Q: The target is an ABC transporter ATP-binding protein.

Target sequence: MINYKRHRRAVERLYEDKCTISRMVDVVKPSGEKRKELQAVYTDQSCKLSQKALASNGQTETANNIAYETKLFIAPEMEIRQGDTIEVTRYGRMLKFIAGEPFVYGSHQEVSMQRKGKA

Starting minibinder: SKQLYKEVLEKMKGMTFEEAYDFVKEIKKNKNLSDDFIDRLADVMYDAAKKIDDFTQVMISMKQVYLNN

Predicted complex (target, then binder):
Amino acid sequence: MINYKRHRRAVERLYEDKCTISRMVDVVKPSGEKRKELQAVYTDQSCKLSQKALASNGQTETANNIAYETKLFIAPEMEIRQGDTIEVTRYGRMLKFIAGEPFVYGSHQEVSMQRKGKA
Amino acid sequence: SKQLYKEVLEKMKGMTFEEAYDFVKEIKKNKNLSDDFIDRLADVMYDAAKKIDDFTQVMISMKQVYLNN
């Protein structure tokens, strides 16, 4: 048997990052015009950004094109949806991501993410 | 107890995360451990875990620390 309550509390001590989760919602303007607007649905949530380098030996000769497996570790209660924008801040630096499929455990959820381009 | 916690901390000093995890697994086999002592073992492993890039592996290992027999 796993003591999920103690496990969860223990790993949350490693959640050094903060994030804001936003999603596009349909908004009907007073004119009747329909638009999609980005709205924050969760703010200032404690989390852990994990980026595992997926470099292979065959890529050492090319420029710095290192692929990453990027995941967010966060409390399981938030409903995160594929396509959400996730802004993660660590030590005052912010990175933007697009959420993939979440996978929920008893102690946390893991959300695969892709870096949102700067351009 | 504080004495046992101090001895564990000294023994784990300089271990890698994997070495510390294996050591904690051995301790758990041979003793009935209090929840407070298990939390202290986890604290030492967390310092080593800060160096691990693959946080999925950290979560798997830390889950085993809290596995009841």

A: Every structure and every verdict on binding here comes from a computed prediction of the interface, not from a measurement.

Q: What does F55→G/L67→Y do to the binder?

A: It underperforms the starting design in silico and is dropped. F55, in helix 4, lies against target L14, Y15, K48 and F73, while loop residue L67 touches target I2. The variant has no reliable pose. Glycine removes a large hydrophobic anchor, a likely cause, though the two mutations cannot be separated.

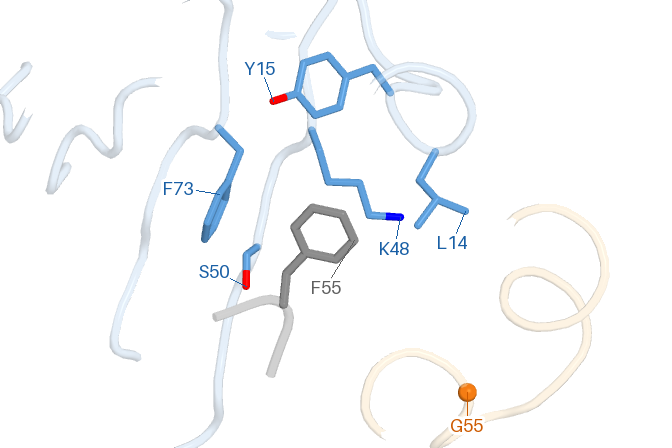
F55→G overlaid on the earlier pose near target L14, Y15, K48, S50 and F73, with the old side chain gray, the new orange and target residues blue. These views use one predicted model apiece and draw its polar contacts as dashes; a bond that most other predictions lack is treated as absent in the text.

Q: How does F23→Y/M62→F fare?

A: It comes out ahead in the prediction and becomes the best design so far. Position 23, in helix 2, makes no lasting target contact either way. In helix 4, M62 touches only target V11, whereas phenylalanine spans A10, V11 and L14, suggesting that the ring covers this nonpolar helix face better. Binder K63 also gains a backbone hydrogen bond with target H7.

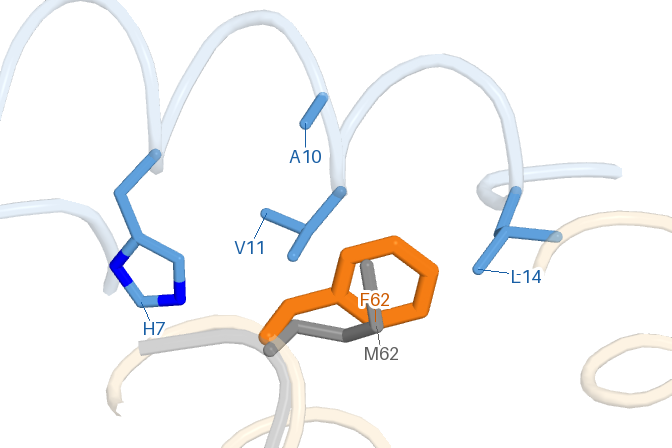
M62→F with target H7, A10, V11 and L14.

Q: What about D39→I/M59→I?

A: The pair underperforms badly in silico and is discarded. D39, in helix 3, forms salt bridges with target R6 and R9, and M59, in helix 4, rests on target V11, F73 and H108. No dependable pose remains to inspect, but isoleucine cannot pair with arginine, so the lost charge may matter.

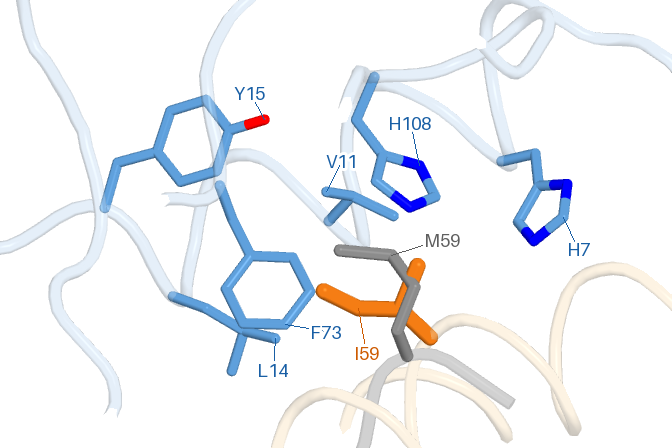
M59→I with target H7, V11, L14, Y15, F73 and H108.

Q: And T56→S/M59→V/L67→K?

A: This outperforms the best design so far in silico, and all three are kept. V59 retains target V11 and F73, gives up H108 and adds a backbone hydrogen bond with H7. S56, like the threonine, only grazes target K71 and F73, now also E110, and K67 still touches target I2. Binder F55 gains target V11 while F62 loses V11 and L14. Perhaps the shorter valine lets helix 4 settle differently, but no mutation is tested alone.

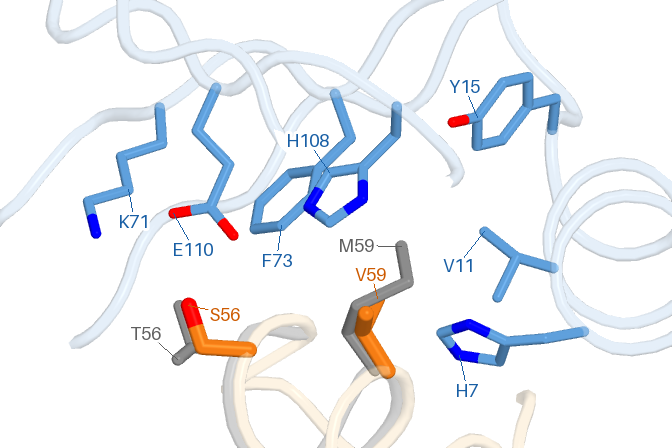
M59→V/T56→S with target H7, V11, Y15, K71, F73, H108 and E110.

Q: What happens with D35→I/A49→G?

A: It falls far behind in the prediction and is set aside. Both sit in helix 3, where D35 pairs with target R6 and A49 touches target L14. The variant cannot be placed with confidence. Glycine removes a nonpolar contact, and both new residues tend to be less favorable in a helix than alanine, so the helix itself may suffer.

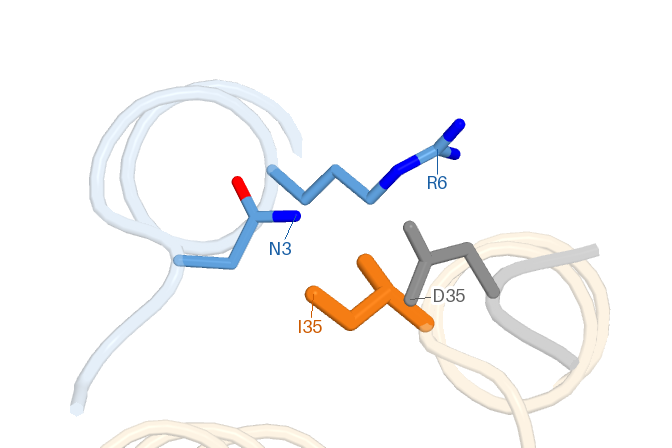
D35→I overlaid on the earlier pose, with target N3 and R6.

Q: How about Y46→L/V58→I/Y66→L?

A: In silico it underperforms by a wide margin, so nothing is kept. Y46, in helix 3, lies on target R13 and L14 and hydrogen-bonds to the R13 backbone. In helix 4, V58 brushes target L14, while Y66 covers R6, H7 and A10 and pairs its backbone with that of N3. With no trustworthy new pose, the loss of one or both rings is only a suspect.

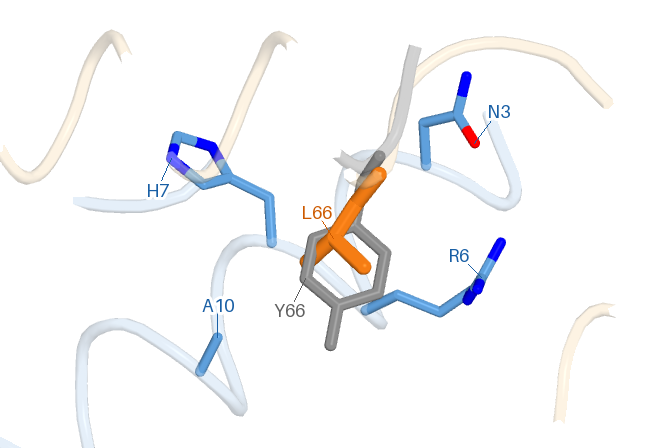
Y66→L with target N3, R6, H7 and A10.

Q: What comes of D53→H/S56→M?

A: The prediction puts it far behind, and it is rejected. Loop residue D53 makes a backbone hydrogen bond with target S50, and S56 sits at the edge of target K71, F73 and E110. The variant finds no convincing pose. Methionine might crowd that edge, but the old contacts do not settle the cause.

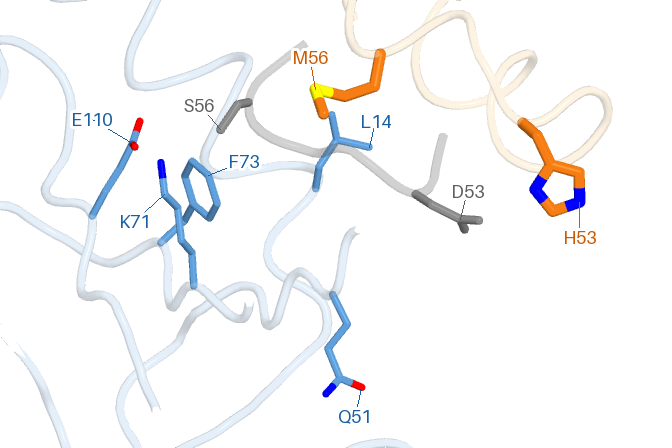
D53→H/S56→M overlaid on the earlier pose, with target L14, Q51, K71, F73 and E110.

Q: And D39→N/Y46→Q/D53→R?

A: This underperforms heavily in silico and is not adopted. No reliable pose emerges. Asparagine has roughly the shape of D39 but lacks its charge for target R6 and R9, and glutamine puts a polar group where Y46 meets target L14. Either could hurt, and the part played by arginine near target S50 is unknown.

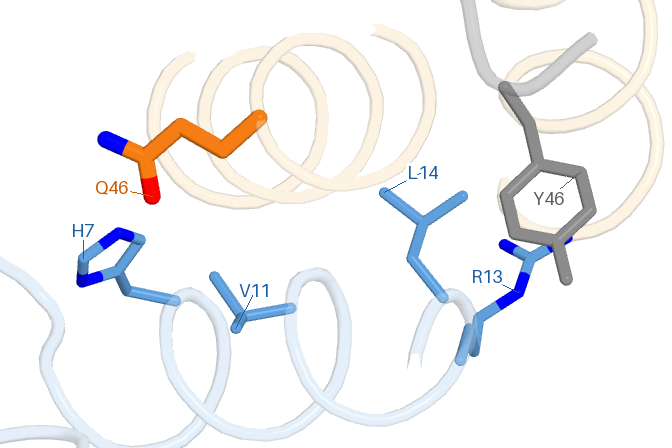
Y46→Q overlaid on the earlier pose, with target H7, V11, R13 and L14.

Q: What does D36→P/A49→D/S56→K give?

A: It comes out far behind in the prediction and is dropped, with no well-defined pose. D36 only skims target R6, but proline may disturb helix 3. Aspartate puts a charge where A49 meets the hydrophobic target L14, and lysine adds bulk and positive charge near target K71. Any of these could contribute.

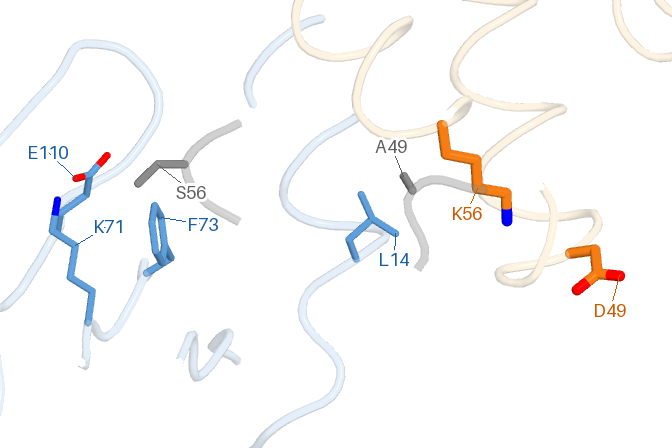
A49→D/S56→K overlaid on the earlier pose, with target L14, K71, F73 and E110.

Q: How does D39→W/Y66→N/K67→I do?

A: It underperforms severely in silico, leaving the best design so far unchanged. Again the pose is uncertain. Tryptophan forfeits the salt bridges of D39, asparagine offers much less surface than Y66 to target R6, H7 and A10, and isoleucine replaces the lysine on target I2. Losses recur when 39 or 66 changes, which suggests that both matter.

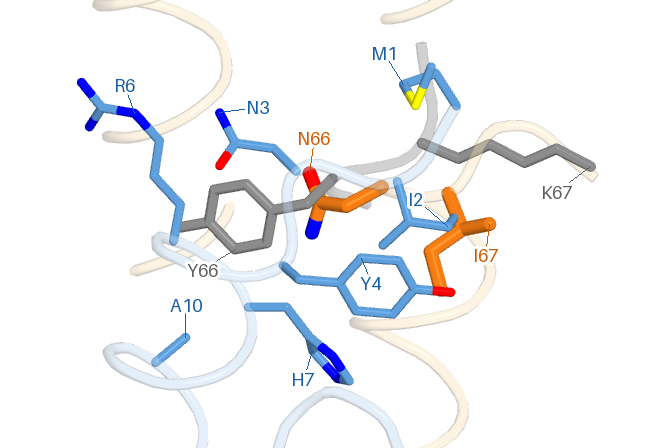
Y66→N/K67→I overlaid on the earlier pose, with target M1, I2, N3, Y4, R6, H7 and A10.

Q: What about D35→L/Y46→I?

A: It comes out ahead in the prediction, and both mutations are carried forward. L35 loses the salt bridge but still lies against target R6, whose long side chain offers nonpolar surface. I46 gives up the hydrogen bond yet keeps target R13 and L14. Binder K50 gains target L14, while Y66 loses A10. So neither the charge at 35 nor the ring at 46 is required. The earlier D35→I and Y46→L came with other mutations, so those losses may have other causes.

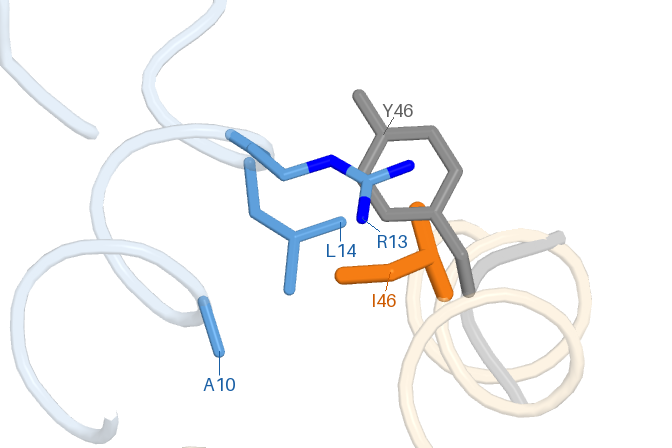
Y46→I with target A10, R13 and L14.

Q: And V59→D/N69→Q?

A: The variant lands far behind in the prediction and is discarded. No credible pose is found. N69, at the binder's end, has no persistent target contact, whereas V59 sits against target V11 and F73. Burying a carboxylate on that hydrophobic patch is the likelier problem.

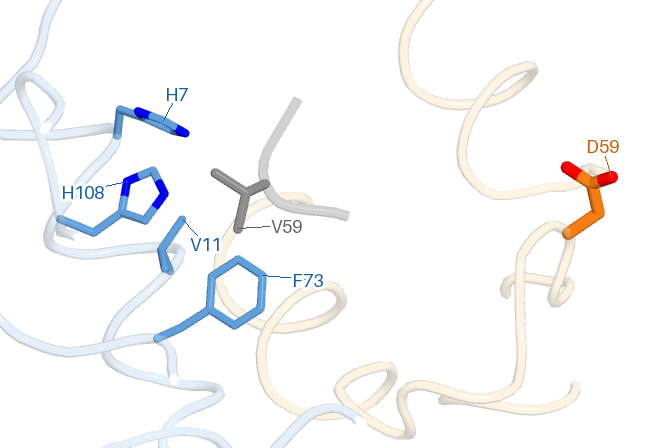
V59→D overlaid on the earlier pose, with target H7, V11, F73 and H108.

Q: What is the effect of I27→L/A42→I/V65→L?

A: It outperforms the best design so far in silico and takes its place. Positions 27, in helix 2, and 65, in helix 4, stay clear of the target, and the new I42, in helix 3, only brushes target A10. The contacts hardly explain the gain; better packing within the binder is one possibility.

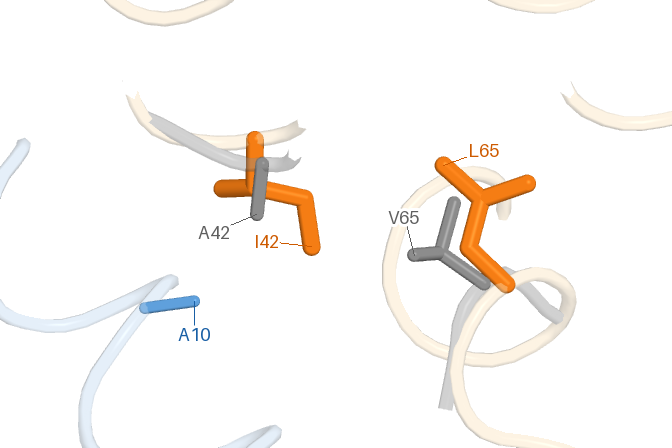
A42→I/V65→L with target A10.

Q: How does D43→S/S56→D/V59→A turn out?

A: It comes out behind in the prediction and is not kept. In helix 3, S43 trades a salt bridge with target R13 for a hydrogen bond. D56 pairs with target K71 and touches F73, but sits near the like charges of E69 and E110. A59 keeps the backbone bond with target H7 but loses V11 and F73. Binder K63 also loses target Y4, and Y66 its bond with N3. Repulsion and thinner packing plausibly outweigh the new salt bridge.

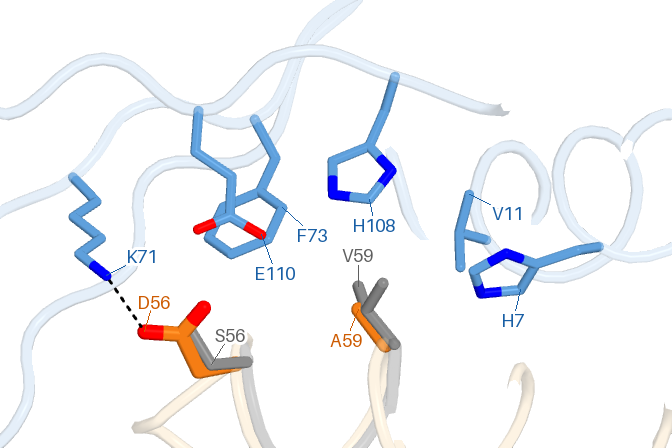
V59→A/S56→D with target H7, V11, K71, F73, H108 and E110.

Q: What about L35→Q/D43→G/D53→K?

A: It runs about level in silico, so the best design so far stays. Q35 still rests on target R6, G43 barely reaches R13, and K53 keeps the backbone bond with S50, although binder Y66 loses its bond with target N3. The salt bridge at 43 thus appears dispensable. Position 53 also tolerates a positive charge, perhaps because its contact uses the backbone.

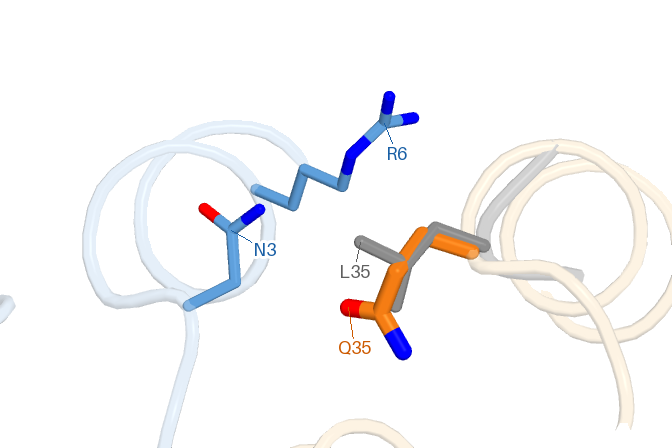
L35→Q with target N3 and R6.

Q: And L35→V/Y66→E?

A: It underperforms by a large margin in silico and is rejected. V35 still touches target R6. E66 touches and hydrogen-bonds to target H7, but loses R6 and the backbone pairing with N3. Binder V59 and K63 lose their backbone bonds with H7, and K63 leaves target Y4. The tyrosine may help seat helix 4, though valine could share the blame, since isoleucine, also branched near the backbone, appeared at 35 in another large loss.

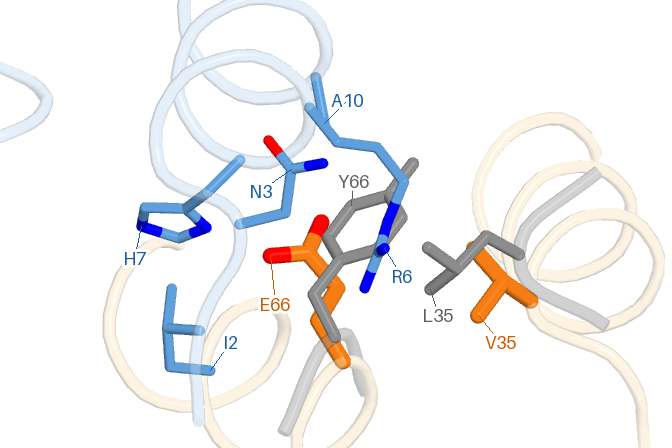
Y66→E/L35→V with target I2, N3, R6, H7 and A10.

Q: What does A49→E/V59→A do?

A: The prediction leaves it far behind, and it is dropped. It has no reliable pose. Glutamate brings bulk and charge to the spot where A49 meets target L14, and alanine shortens the side chain on target V11 and F73. V59→A also appeared in a milder loss, which casts suspicion on the glutamate without isolating it.

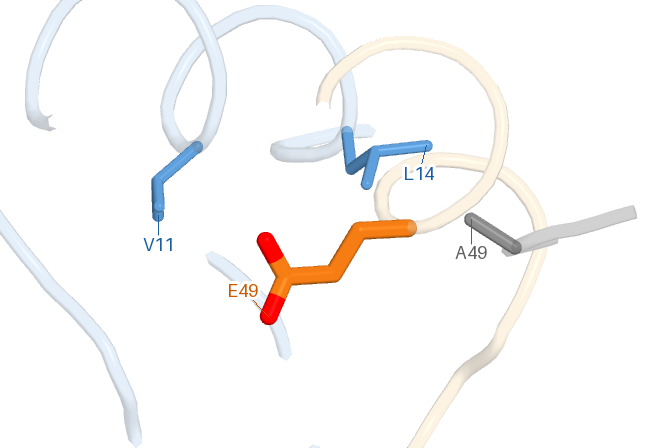
A49→E overlaid on the earlier pose, with target V11 and L14.

Q: Which design is best overall?

A: The one from round 13, which far outperforms the start in silico and has a confidently predicted interface. It carries F23→Y/I27→L/D35→L/A42→I/Y46→I/T56→S/M59→V/M62→F/V65→L/L67→K.

Final sequence: SKQLYKEVLEKMKGMTFEEAYDYVKELKKNKNLSLDFIDRLIDVMIDAAKKIDDFSQVVISFKQLYKNN

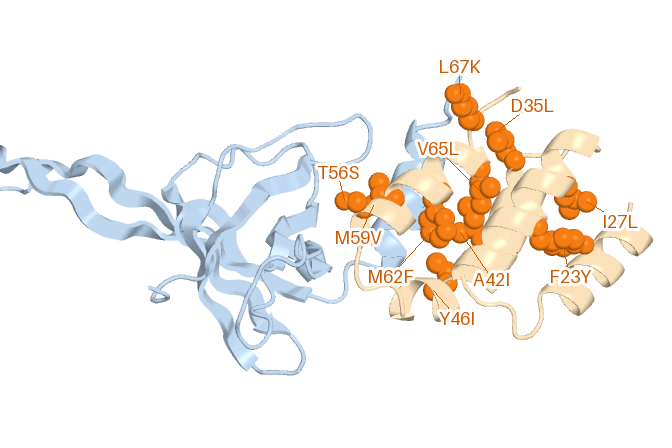
The whole final complex, with the target pale blue, the binder pale orange and side chains that differ from the start as orange spheres.

Q: What does this target want from a binder?

A: The predictions favor nonpolar cover for target A10, V11, L14, Y15 and F73: aromatic rings at binder 55 and 62, valine at 59, isoleucine at 46 and a small alanine at 49. They favor tyrosine at 66, lying on target R6 and H7, and aspartate at 39, paired with R6. Binder D36 and D54 add salt bridges to target R6 and K52, while D43's bridge to R13 seems optional, and leucine or glutamine serves at 35.

Backbone hydrogen bonds hold both ends of the modelled interface, from binder 53 and 55 to target S50, and from 66 and 68 to target N3 and M1. Between them, binder K63 lies across target I2, Y4 and H7.

The predictions disfavor acidic residues at 49 or 59, glycine at 49 or 55, bulky or charged side chains at 56, and replacing D39 or Y66. Since every round combines mutations, these preferences are inferences from the pattern as a whole.